# Reshaping an antibody against a Vibrio DUF3283 protein

The surface this antibody Fv covered on its target, a DUF3283 family protein from Vibrio, was mostly helical and rich in acidic side chains, with a short loop between the helices.

Target sequence: MSINLSTLPANEKNKIELDKQASFLVWKLREAKAGPDEIDQQADKIRDEDERASFLESVAKYKRVMGVA

Starting Fv: VH: EVKLEESGGGLVQAGGSMKLSCVASGFPFSKSYMNWVRQSPEKGLEWVAEIRSKIASYATHYAESVKGRFSISRDDSRSTVYLQMNNLRAEDTGIYYCTRFPNSSGDKEDYWGQGTSVTVSS VL: DIVLTQSPASLAVSPGQRATISCRPSESVSENGRNWFNWFQQKPGQPPKLLIYAASNLASGVPARFTGSGSGTDFSLNIHPMEEDDIAMYFCQQRFDKPYTFGGGTKLEIK

All structures and outcomes here were computed, with each verdict resting on a modelled interface rather than an experiment. H: and L: mark the antibody's heavy and light chains, numbered sequentially along each, and unprefixed residues belong to the target.

At the start, the light chain gathered around loop residues R47 and D48, while the heavy chain reached D44 and the stretch from D48 to E57. Each mutant was built on, and compared with, the best design so far, called the baseline.

## 1. H:Y33F/H:S57N/L:W36F

H:Y33 lay against E49 and hydrogen-bonded to R52, H:S57 had no steady contact, and L:W36 rested on R47 and D48. Replacing all three brought a predicted gain, and this mutant became the baseline.

The pose shifted. H:F33 packed against R52 and L56, H:N57 met P36 and hydrogen-bonded to D37, and L:F36 kept the loop contacts. A less polar ring beside L56 and an amide beside an aspartate both plausibly helped, though their shares could not be separated.

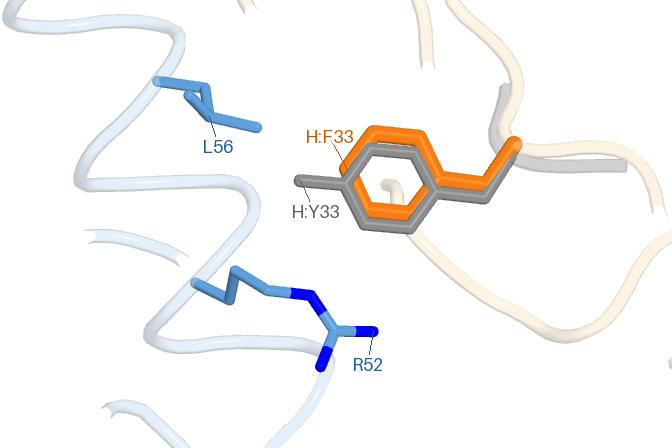
H:Y33F near R52 and L56, with the old binder overlaid on the new pose, the old side chain gray, the new one orange and target residues blue. The close-ups each come from a single predicted structure, whose polar contacts are dashed; the text goes by what most predictions agree on, which may be fewer bonds.

## 2. H:P102M/L:F36W/L:Y100H

H:P102 touched E49, L:F36 sat on R47 and D48, and L:Y100 had no lasting partner. The result was a predicted loss.

H:M102 made no steady contact, nor did L:H100, while L:W36 still covered the loop. The pose moved, separating H:F33 from L56 and H:R52 from D40. Removing the rigid proline may have loosened CDR-H3.

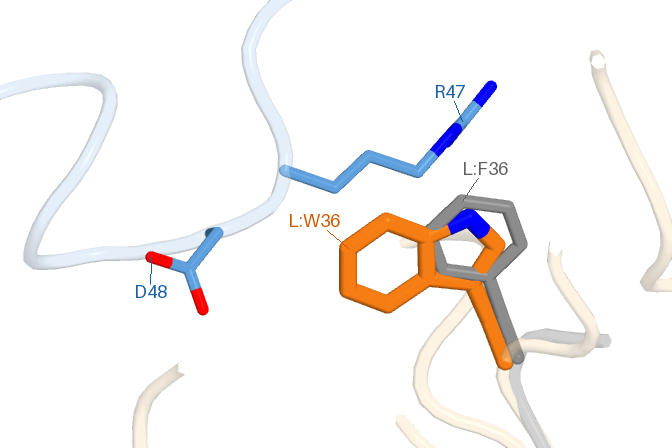
L:F36W beside R47 and D48, with the old binder overlaid on the new pose.

## 3. H:F33Y/H:P102S/L:K98N

These replacements altered the ring on R52 and L56, the proline against E49, and the lysine salt-bridged to D44. A large predicted loss followed.

The model could not place the antibody reliably, so no new contacts could be read. The missing positive charge and the added hydroxyl near L56 were both reasonable suspects.

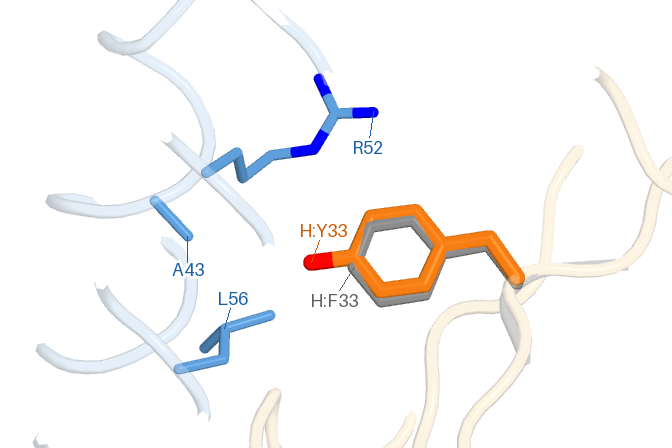
H:F33Y overlaid on the baseline pose near A43, R52 and L56.

## 4. H:S105V/H:G106L/L:R34Y

H:S105 and the backbone of H:G106 hydrogen-bonded to D50, and L:R34 paired with E51. This mutant suffered a large predicted loss.

No dependable pose emerged. Hydrophobic bulk probably suited this acidic patch poorly, since valine cannot supply serine's hydroxyl and tyrosine lacks arginine's charge.

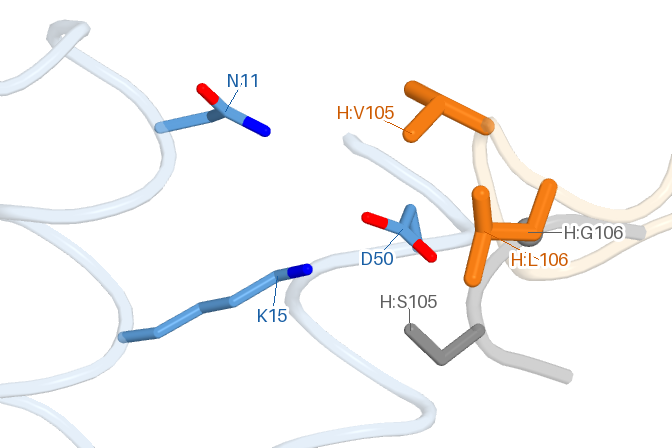
H:S105V/H:G106L overlaid on the baseline pose near N11, K15 and D50.

## 5. H:S53V/H:N103S/H:D107E

H:N103 only grazed E49 and A53, while H:S53 and H:D107 had no steady contacts. Together the replacements gave a predicted gain and were carried forward.

H:S103 brushed A53, and H:V53 and H:E107 remained without stable partners. The contacts did not explain the improvement.

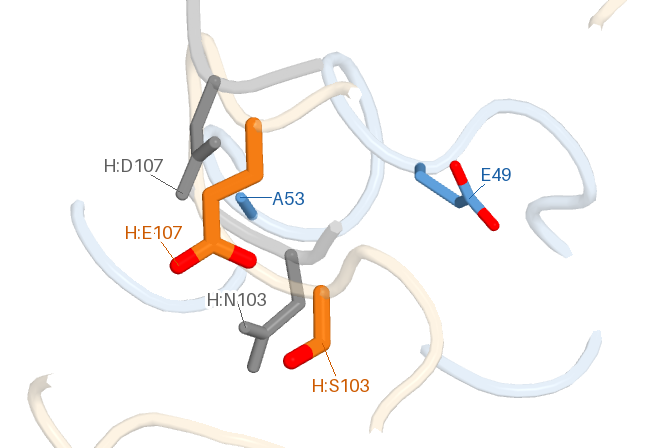
H:N103S/H:D107E shown with E49 and A53.

## 6. H:A56V/H:N57D/H:S105A

H:A56 leaned on D40, H:N57 hydrogen-bonded to D37, and H:S105 did the same with D50. The combination produced a predicted loss.

H:V56 added contact with I39, but H:D57 and H:A105 made only glancing contacts, without their predecessors' hydrogen bonds. Giving up donors, and adding a negative charge near D37 and D40, likely outweighed the extra packing.

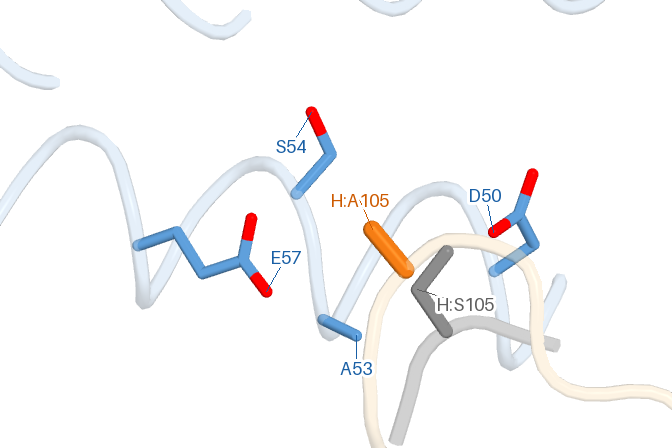
H:S105A near D50, A53, S54 and E57.

## 7. H:R52F

H:R52 formed salt bridges with D40 and D44, but also lay close to the target's own positively charged R52. Phenylalanine delivered a predicted gain, setting a new baseline.

The ring packed against A43, D44 and R52. H:F33 picked up E49 and H:A56 reached L56, although H:N57 let go of D37. Relieving charge repulsion while adding a flat packing surface was apparently worth more than the salt bridges.

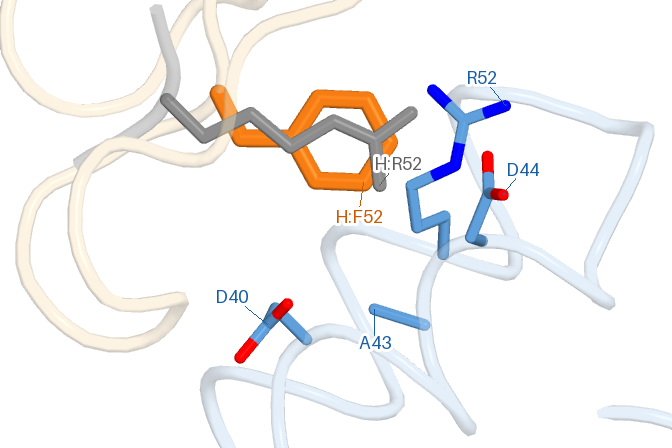
H:R52F among D40, A43, D44 and R52.

## 8. H:E50A/L:F96W/L:Y100Q

H:E50 paired with R52, although it sat near the like-charged D44 and E49. L:F96 held R47 through packing and a backbone hydrogen bond, and L:Y100 skimmed R52. The predicted loss was large.

H:A50 and L:Q100 had no steady contacts. L:W96 kept its hold on R47, but L:E31 and L:D97 lost their salt bridges to it. Leaving the target's arginines without these acidic partners was a likely cost.

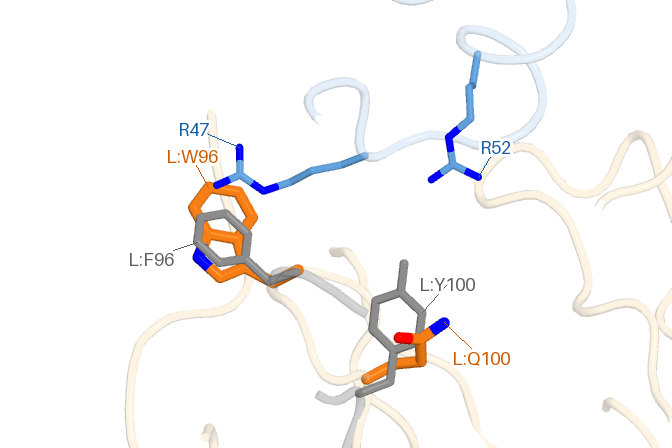
L:F96W/L:Y100Q shown with R47 and R52.

## 9. L:K98Y

L:K98 was salt-bridged to D44. Tyrosine here caused a large predicted loss.

It made only faint contact with D44 and R52, and a new hydrogen bond from H:H61 to D44 did not compensate. With nothing else replaced, this pointed to the value of a positive charge facing D44.

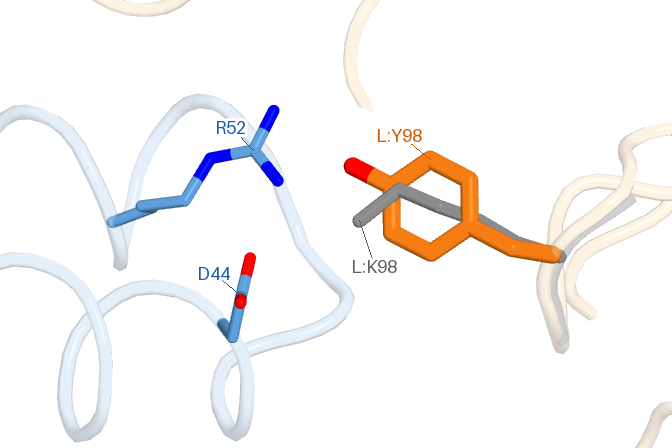
L:K98Y beside D44 and R52.

## 10. H:F33L/H:F52L/L:D97I

H:F33 covered E49, R52, A53 and L56, H:F52 covered A43, D44 and R52, and L:D97 paired with R47. Turning all three aliphatic led to a large predicted loss.

H:L33 retained only R52, while H:L52 and L:I97 scarcely reached the target. Leucine seemed unable to match the rings' breadth, and isoleucine could not form a salt bridge.

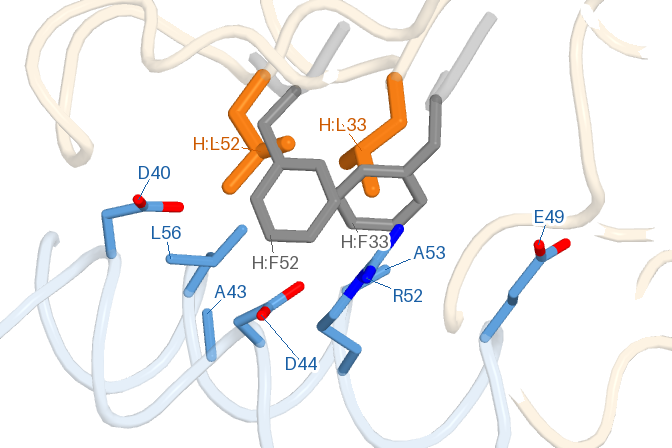
H:F33L/H:F52L near A43, D44, E49, R52, A53 and L56.

## 11. H:V53S/H:S103N/L:Y100R

H:V53 was in light contact with L56, as was L:Y100 with R52, and H:S103 packed on D50. The model returned a large predicted loss.

H:S53 still brushed L56, H:N103 merely grazed D50 and A53, and L:R100 put a positive charge near R52. Repulsion may explain why H:F52 lost that arginine, though the two reversions could also have contributed.

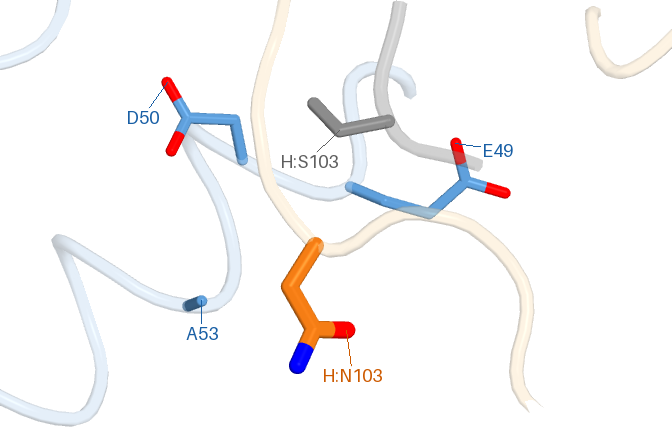
H:S103N near E49, D50 and A53, with the old binder overlaid on the new pose.

## 12. H:K31F/H:F52R/H:A56K

H:K31 just reached E57, H:F52 lay on A43, D44 and R52, and H:A56 sat against D40 and L56. This set ended in a large predicted loss.

The pose was too uncertain to interpret. Long cationic side chains may have crowded the site and repelled R52, despite the acids nearby.

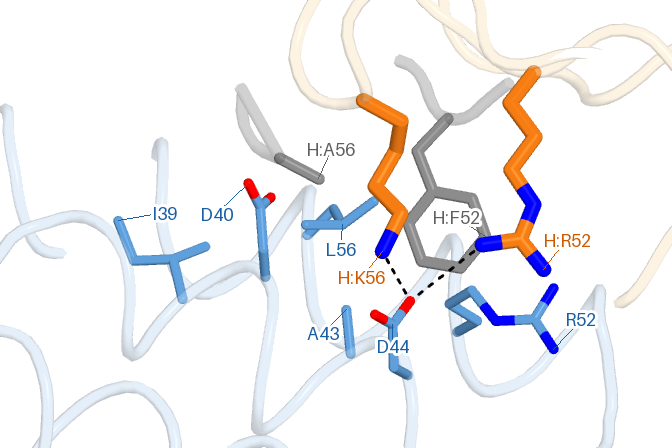
H:F52R/H:A56K near D40, A43, D44, R52 and L56.

## 13. H:F52R/H:S103N/L:F36W

Restoring these starting residues affected H:F52's packing on A43, D44 and R52, H:S103's on D50, and L:F36's on R47 and D48. It came at a large predicted loss.

No reliable placement was found. That agreed with the earlier preference for phenylalanine at H:52, without isolating it.

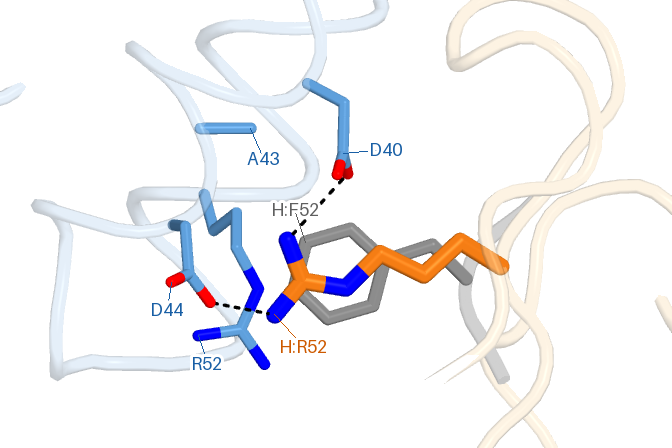
H:F52R shown with D40, A43, D44 and R52.

## 14. H:F33Y/H:V53N/H:N57G

H:F33 spanned the patch from E49 to L56, H:V53 brushed L56, and H:N57 hydrogen-bonded to D40 and the P36 backbone. A large predicted loss resulted.

The binding orientation became uncertain. Glycine could not reproduce the amide's bonds, and the other replacements added polarity near L56, either of which might have hurt.

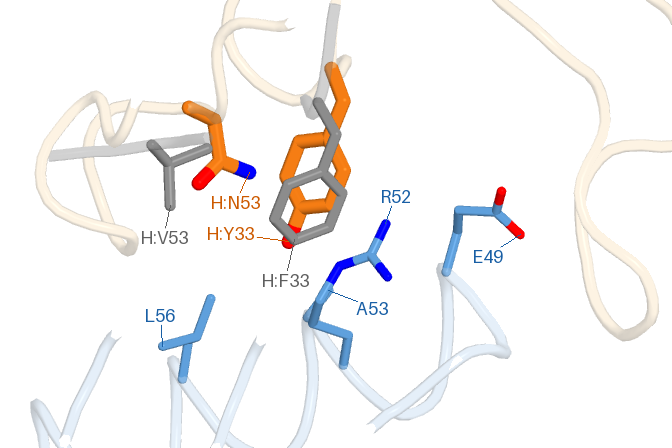
H:F33Y/H:V53N near E49, R52, A53 and L56.

## 15. H:F33Y

This replacement added just a hydroxyl to the ring touching E49, R52, A53 and L56. It was enough for a large predicted loss.

H:Y33 kept R52 and L56 but no longer packed on E49 or A53. In this pose, the hydroxyl probably kept the ring from seating well.

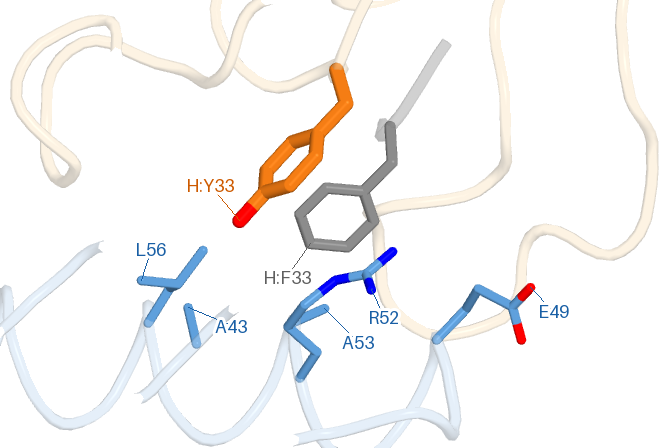
H:F33Y among A43, E49, R52, A53 and L56.

## 16. H:I55T/H:S103R/L:F36G

H:I55 nestled against L56, V59, A60 and K63, H:S103 touched D50, and L:F36 covered R47 and D48. The outcome was a large predicted loss.

The model settled on no trustworthy pose. Threonine and glycine presumably removed useful nonpolar surface, while arginine may have been too bulky.

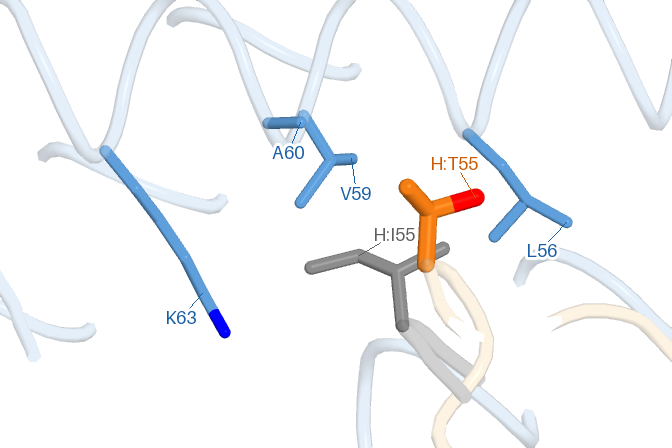
H:I55T beside L56, V59, A60 and K63.

## What the target wants from a binder

Mutant 7 was the best design, with a confidently modelled interface and a large predicted gain over the start. It carried H:Y33F/H:R52F/H:S53V/H:S57N/H:N103S/H:D107E/L:W36F.

Final Fv: VH: EVKLEESGGGLVQAGGSMKLSCVASGFPFSKSFMNWVRQSPEKGLEWVAEIFVKIANYATHYAESVKGRFSISRDDSRSTVYLQMNNLRAEDTGIYYCTRFPSSSGEKEDYWGQGTSVTVSS VL: DIVLTQSPASLAVSPGQRATISCRPSESVSENGRNFFNWFQQKPGQPPKLLIYAASNLASGVPARFTGSGSGTDFSLNIHPMEEDDIAMYFCQQRFDKPYTFGGGTKLEIK

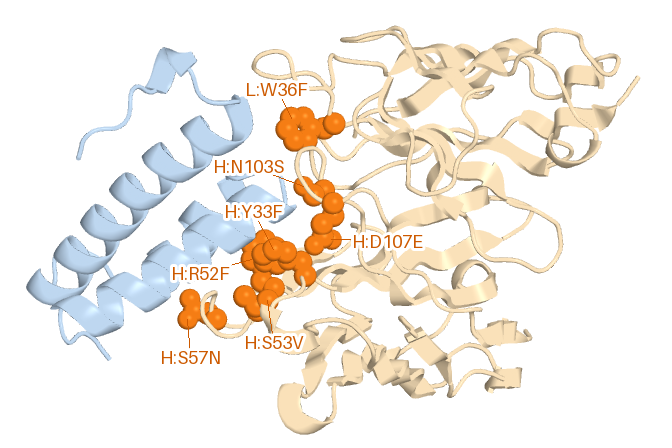
The final complex, with the target pale blue, the binder pale orange and side chains differing from the start as orange spheres.

The predictions favored phenylalanines at H:33 and H:52, packed around R52, and lysine at L:98 opposite D44. Single replacements supported each of these choices.

Evidence elsewhere came from combined replacements and modelled contacts. It favored hydrophobic H:I55 on the L56 and V59 patch, aromatic L:F36 and L:F96 on the loop, and hydrogen-bond donors H:N57 and H:S105 facing aspartates. Complementary charges completed the interface: L:E31 and L:D97 for R47, H:E50 for R52, L:R34 for E51 and L:R95 for E49.

The predictions argued against a hydroxyl on the H:33 ring, smaller aliphatic substitutes for the heavy-chain rings, and stripping polar partners from the acidic patches. Acidic as this surface was, they also disfavored positive charge next to R52.